# Exploring a nanobody interface with a RelE/ParE family toxin

The target is a type II toxin-antitoxin system RelE/ParE family toxin from Bacteroidota, or possibly one domain of it.

Target sequence: MELKIFWSQLAEDQLIDIFQAGVKIAKKIVTDIVDKTIDIDKNPKIGQTEELLKDRKQEFRYLVSSNYKIIYYINLETQRIVIANVFDTRQNPEKLSETK

Starting nanobody, numbered sequentially rather than by an antibody scheme: QVQLQESGGGLVQPGGSLRLSCAASGTIISSNQMGWYRQAPGKERELVASILVSGFPFYAESVEGRFTISRDNVKNTLYLQMNSLKPEDTAMYYCRDFTTGSWGQGTQVTVSS

Every structure and outcome here is a computational prediction, not a laboratory measurement.

## 1. Thr100Tyr

What does Thr100Tyr, in the binder's CDR3 loop, do to predicted affinity?

Result: It reduces it. Threonine only grazes target Lys4 and Asp41. Tyrosine rests against Lys4, but binder Tyr37 loses its packing with target Ile38, which may outweigh the new contact. The starting design remains the current lead.

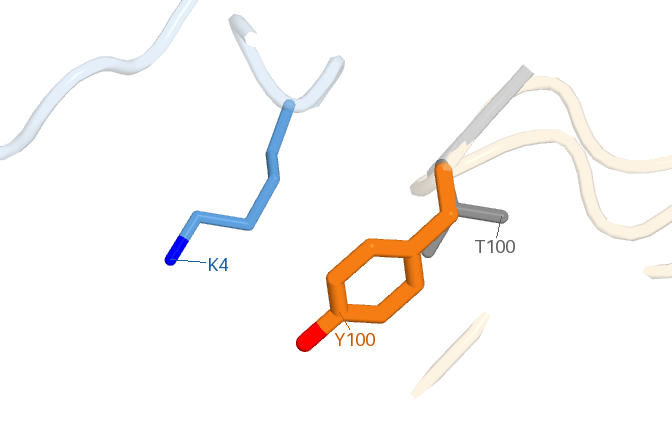
Thr100Tyr beside target Lys4, with the old side chain gray, the new one orange and the target blue. These views use one predicted model apiece and draw its polar contacts as dashes; the text counts only contacts that most of the models share.

## 2. Thr99Tyr

Should Thr99Tyr, also in CDR3, go forward?

Result: No; it is predicted to undermine binding severely. Both residues pack against target Lys4 and form a backbone-to-backbone hydrogen bond with Ile5. Tyrosine adds a hydrogen bond to target Arg80 but gives up Phe6, while binder Arg96 replaces Phe98 against target Ile38. The larger side chain may fit this target strand poorly.

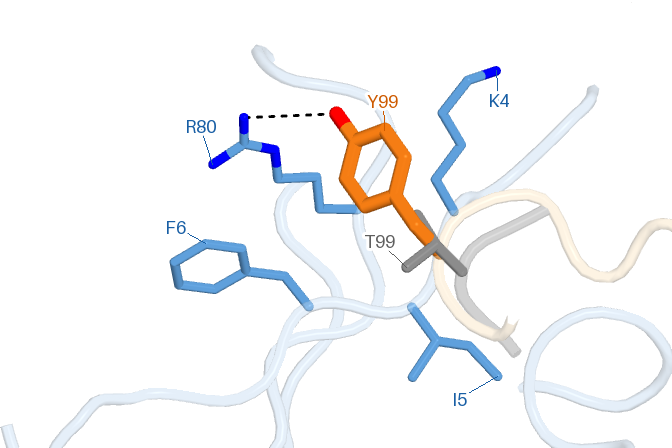
Thr99Tyr with target Lys4, Ile5, Phe6 and Arg80.

## 3. Phe98Asn

Does Phe98Asn, in CDR3, favor binding or disfavor it?

Result: Neither, the prediction suggests, so the current lead stays. Phenylalanine lies against target Val34 and Ile38, which asparagine hardly reaches. Binder Gln33 and Tyr37 also lose their hydrogen bonds to the target. New contacts may compensate, including a hydrogen bond from the binder's Val53 backbone to target Glu12 and packing between binder Arg96 and target Ile38.

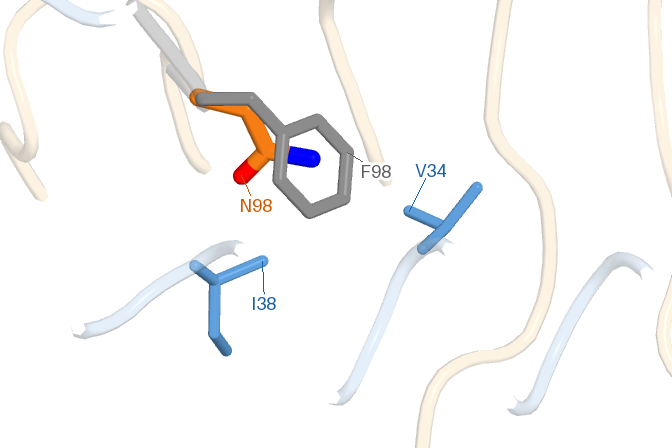
Phe98Asn opposite target Val34 and Ile38.

## 4. Gln33Met

What happens if we go with Gln33Met in CDR1?

Result: Predicted binding improves, and this candidate becomes the current lead. Glutamine hydrogen-bonds to target Trp7, whereas methionine packs against both Trp7 and Val34. A flexible, nonpolar side chain probably suits these hydrophobic neighbors better than an amide, which is costly to withdraw from water.

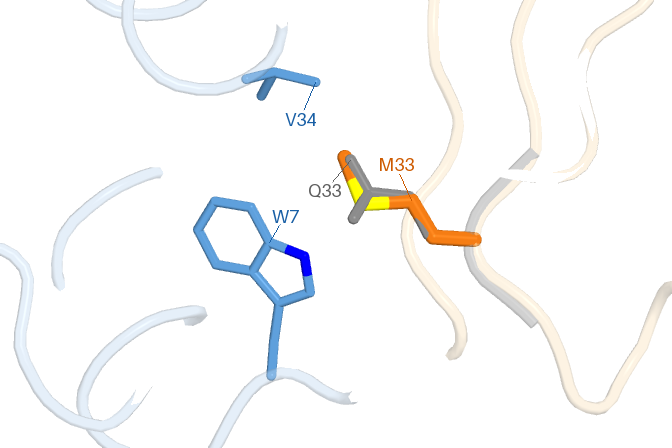
Gln33Met with target Trp7 and Val34.

## 5. Leu52Val/Phe98Leu/Thr100Gln

Is Leu52Val/Phe98Leu/Thr100Gln, spanning CDR2 and CDR3, enhancing, neutral or detrimental?

Result: Strongly detrimental to predicted affinity. In the current lead, Leu52 sits against target Glu12 and Ile16, Phe98 covers target Val34 and Ile38, and Thr100 makes only glancing contacts. Shrinking two hydrophobic side chains could loosen the fit, but the candidate cannot be placed reliably on the target, and no single replacement can be blamed.

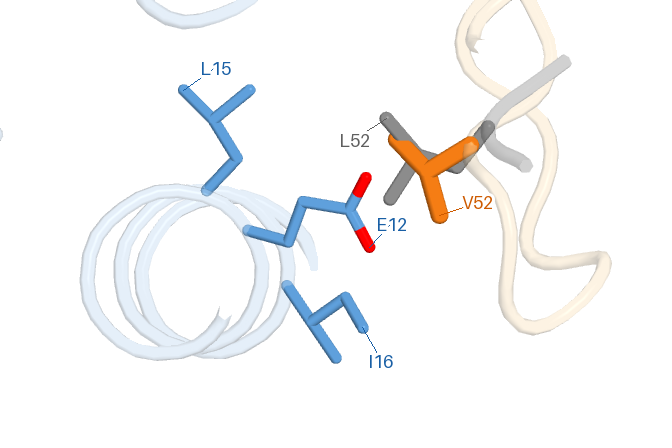
Leu52Val near target Glu12, Leu15 and Ile16.

## 6. Phe56His/Phe58Ile/Gly101Ser

What does Phe56His/Phe58Ile/Gly101Ser do to modelled affinity?

Result: It reduces it sharply. In CDR2, Phe56 lies across target Ile16, Phe19 and Gln20, while histidine keeps only Ile16. Binder Phe58 meets target Leu15, Ile16, Phe19 and Val30, while isoleucine keeps only the last two.

In CDR3, Ser101 turns a faint contact with target Asp41 into a hydrogen bond, and the binder's Val53 backbone gains one to target Glu12. These gains seem insufficient to offset thinner coverage of the helical surface, though the replacements' effects cannot be separated.

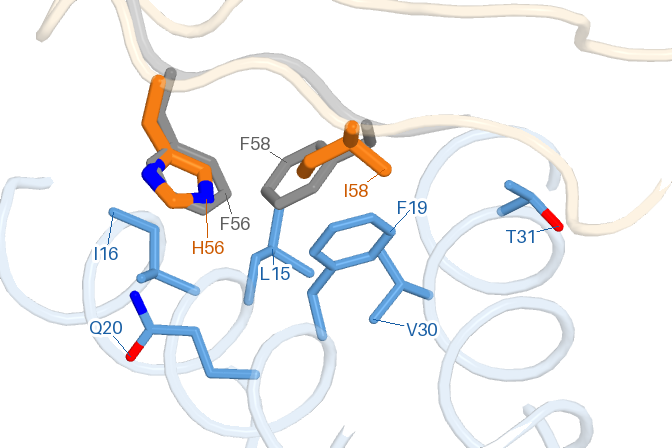
Phe56His and Phe58Ile with target Leu15, Ile16, Phe19, Gln20, Val30 and Thr31.

## 7. Thr100Asp

Should Thr100Asp join the current lead?

Result: No; it is expected to weaken binding greatly. Threonine only brushes target Glu2, Lys4 and Asp41. Aspartate puts a negative charge close to Glu2, making repulsion a plausible contributor. Binder Phe98 also loses its packing against target Ile38.

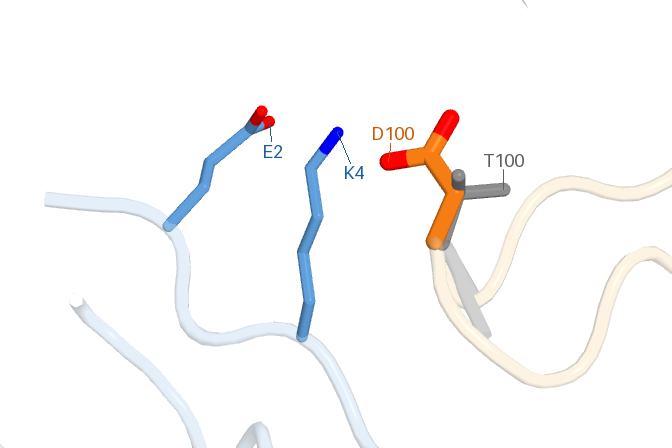
Thr100Asp near target Glu2 and Lys4.

## 8. Thr100Lys

Does the opposite charge, Thr100Lys, favor binding or disfavor it?

Result: It strongly disfavors predicted binding. Unlike threonine, lysine forms a salt bridge with target Glu2 and packs against Lys4. Binder Arg96 gains packing with target Ile38, but binder Phe98 loses it, and binder Thr99 no longer rests on target Phe6. Since tyrosine, aspartate and lysine all fare poorly here, disturbance of neighboring contacts may matter more than charge.

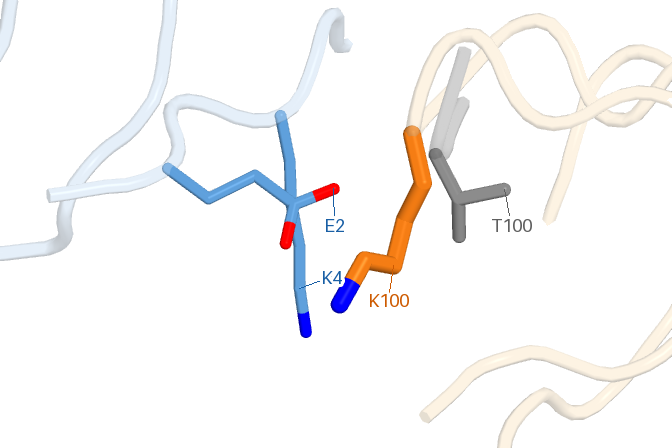
Thr100Lys near target Glu2 and Lys4.

## 9. Pro57Ala

What happens to binding with Pro57Ala in CDR2?

Result: It is predicted to get much weaker. Proline and alanine both scarcely reach target Phe19, so the contacts do not explain the drop. Proline restricts the backbone and may help position the binder's flanking Phe56 and Phe58.

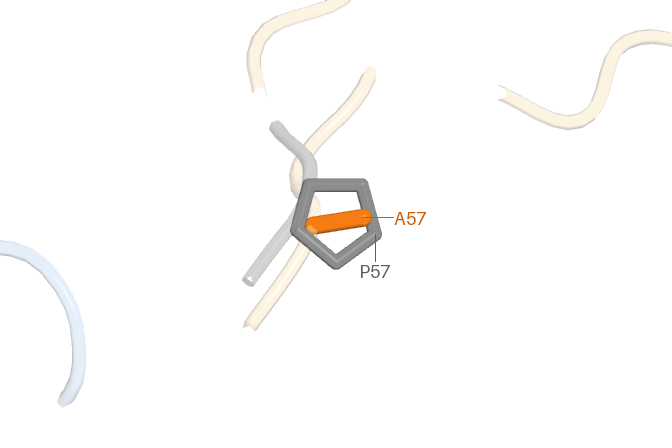
Pro57Ala, with no target residue close enough to be drawn.

## 10. Ser54Gly/Arg96Glu/Thr99Val

How would you classify Ser54Gly/Arg96Glu/Thr99Val: enhancing, neutral or detrimental?

Result: Highly detrimental to computed affinity, with no dependable binding arrangement. In the current lead, CDR2's Ser54 skims target Glu12, while CDR3's Arg96 hydrogen-bonds to the backbone of target Ile38. Binder Thr99 lies along target Lys4, Ile5 and Phe6.

Glutamate reverses arginine's charge and cannot donate that hydrogen bond, glycine adds flexibility, and valine removes a hydroxyl. Any of these could contribute.

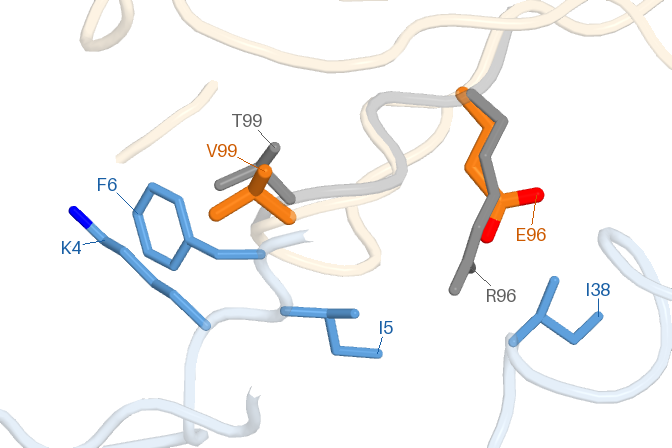
Arg96Glu and Thr99Val, laid onto the earlier design's pose, with target Lys4, Ile5, Phe6 and Ile38.

## 11. Phe98Asp

What does Phe98Asp do to expected affinity?

Result: It lowers it greatly. The ring's packing against target Val34 and Ile38 disappears, and aspartate merely grazes Ile5. Binder Tyr37 also loses its hydrogen bond to target Asp35.

Similarly sized asparagine shares these losses yet is tolerated, so the likelier problem is a negative charge beside a hydrophobic patch. The comparison is imperfect, because the asparagine candidate lacks Gln33Met.

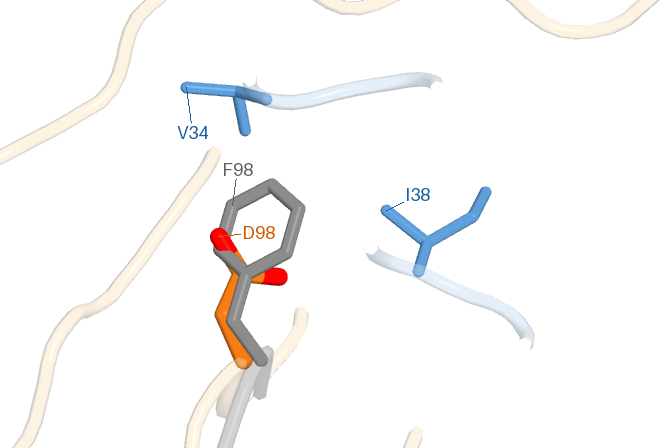
Phe98Asp opposite target Val34 and Ile38.

## 12. Gly101Val

Should Gly101Val, in CDR3, be carried forward?

Result: No; modelled binding suffers badly. Glycine hardly meets target Asp41. Valine presses a nonpolar group against this charged residue, and binder Phe98 loses its packing with target Ile38. The loop may need glycine's small size or backbone freedom.

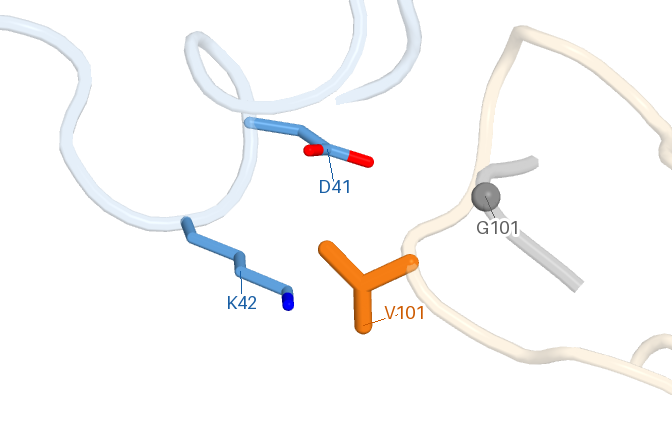
Gly101Val beside target Asp41 and Lys42.

## 13. Phe58Ile/Tyr59Leu/Thr100Gly

Does Phe58Ile/Tyr59Leu/Thr100Gly favor binding or disfavor it?

Result: It favors predicted binding, and all three replacements join Gln33Met in the current lead. In CDR2, Ile58 keeps target Phe19 and Val30 but gives up Leu15 and Ile16. Binder Leu59, like tyrosine, only skims target Phe19, Lys27 and Thr31. Binder Gly100 retains just a faint contact with target Asp41.

The gains lie elsewhere: binder Val53 packs against target Glu12 and hydrogen-bonds to it through the backbone, while binder Arg96 forms a salt bridge with target Asp39. Smaller side chains may let the loops settle differently, but the credit belongs to the combination.

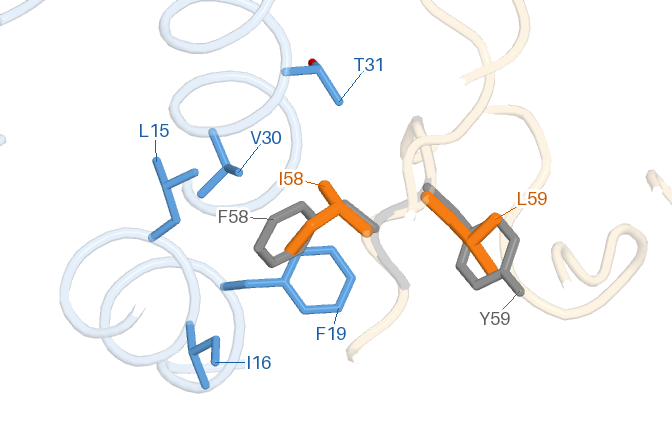
Phe58Ile and Tyr59Leu with target Leu15, Ile16, Phe19, Val30 and Thr31.

## 14. Ser54Asn

What happens if we choose Ser54Asn in CDR2?

Result: Predicted binding gets far weaker. Both side chains only brush target Glu12 and Ile16, so local contacts offer little explanation. In CDR3, Arg96 loses its salt bridge to target Asp39, though it also escapes the like charge of target Lys42. The binder's Gly101 backbone loses a hydrogen bond to target Asp41. These distant changes suggest a shift in how the nanobody sits.

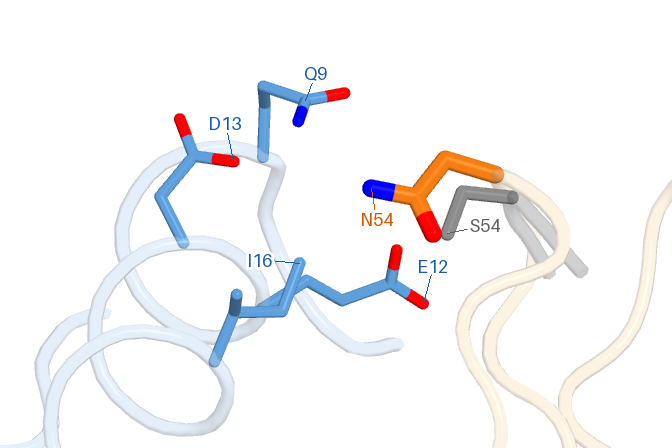
Ser54Asn near target Gln9, Glu12, Asp13 and Ile16.

## 15. Ile58Asp

Is Ile58Asp, in CDR2, enhancing, neutral or detrimental?

Result: Severely detrimental to predicted affinity. Isoleucine nestles against target Phe19 and Val30, whereas the aspartate candidate has no trustworthy placement. Burying a charge against these nonpolar residues is probably costly, consistent with both phenylalanine and isoleucine being accommodated here.

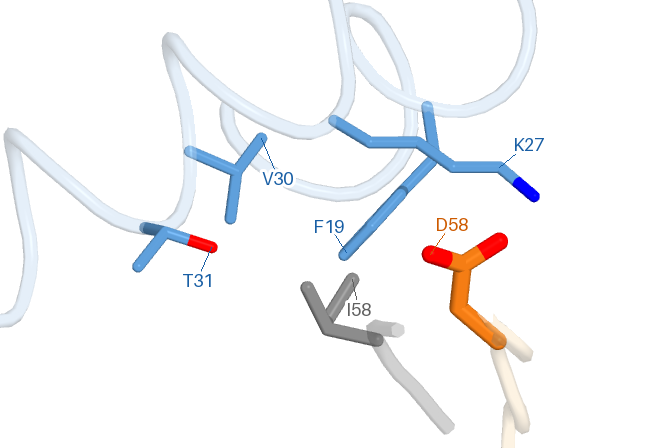
Ile58Asp with target Phe19, Lys27, Val30 and Thr31.

## 16. Leu59Trp

What does Leu59Trp, in CDR2, do to computed affinity?

Result: It raises it, making this candidate the current lead. Leucine hardly reaches target Phe19 and Lys27, but tryptophan packs against both. Its broad ring plausibly suits the aromatic neighbor and the hydrocarbon stretch of the lysine.

Binder Ser54 also gains backbone and side-chain hydrogen bonds to target Glu12. The improvement comes despite binder Val53 losing its packing there and binder Arg96 losing its salt bridge to target Asp39.

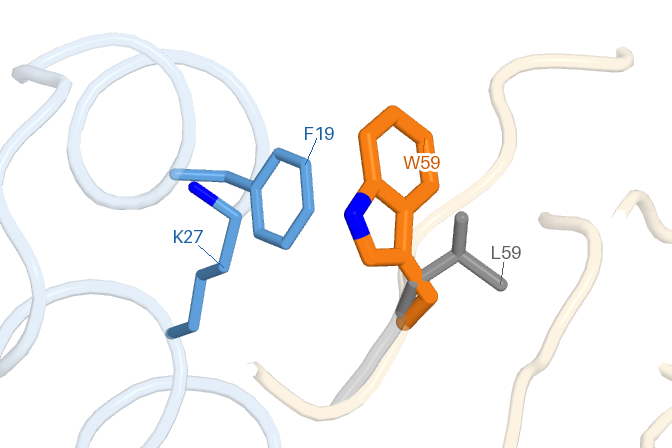
Leu59Trp beside target Phe19 and Lys27.

## The best design

Candidate 16 is the best overall. It carries Gln33Met/Phe58Ile/Tyr59Trp/Thr100Gly, has a confidently modelled interface, and is predicted to bind far better than the starting nanobody.

Final sequence: QVQLQESGGGLVQPGGSLRLSCAASGTIISSNMMGWYRQAPGKERELVASILVSGFPIWAESVEGRFTISRDNVKNTLYLQMNSLKPEDTAMYYCRDFTGGSWGQGTQVTVSS

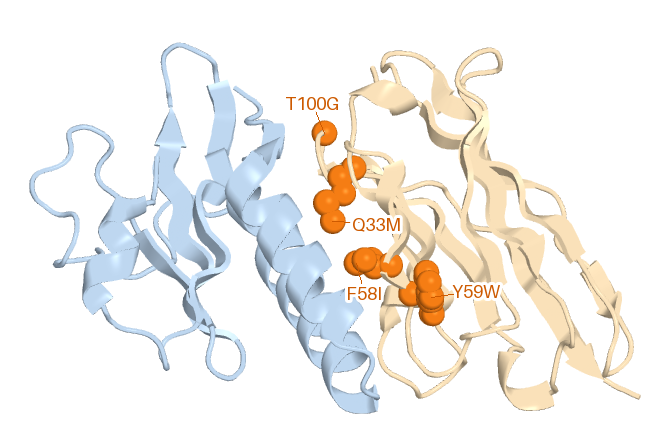
The final complex, with the target pale blue, the binder pale orange and side chains that differ from the start as orange spheres.

## What this target wants from a binder

The predictions favor hydrophobic coverage of the target's helices. Binder Leu52, Phe56, Ile58 and Trp59 cover the surface around target Ile16, Phe19 and Val30, while binder Met33 and Phe98 cover target Trp7, Val34 and Ile38. Methionine at 33 and tryptophan at 59 have the clearest support, since each helps as a single replacement. The ring at 98 appears less essential.

Polar contacts surround this packing. Binder Val53 and Ser54 hydrogen-bond to target Glu12, and binder Arg96 and Thr99 bond to the target backbone at Ile38 and Ile5, respectively. The binder's framework also contributes, although no candidate tests it: Tyr37 bonds to target Asp35, Leu47 meets target Thr31 and Val34, and Glu61 and Glu64 engage target Lys27.

On the binder, the predictions favor keeping Ser54, Pro57, Thr99 and Gly101, with a small, uncharged residue at 100. They disfavor aspartate at 58 or 98 and added bulk at 99 through 101, where a new contact often comes at the expense of existing packing.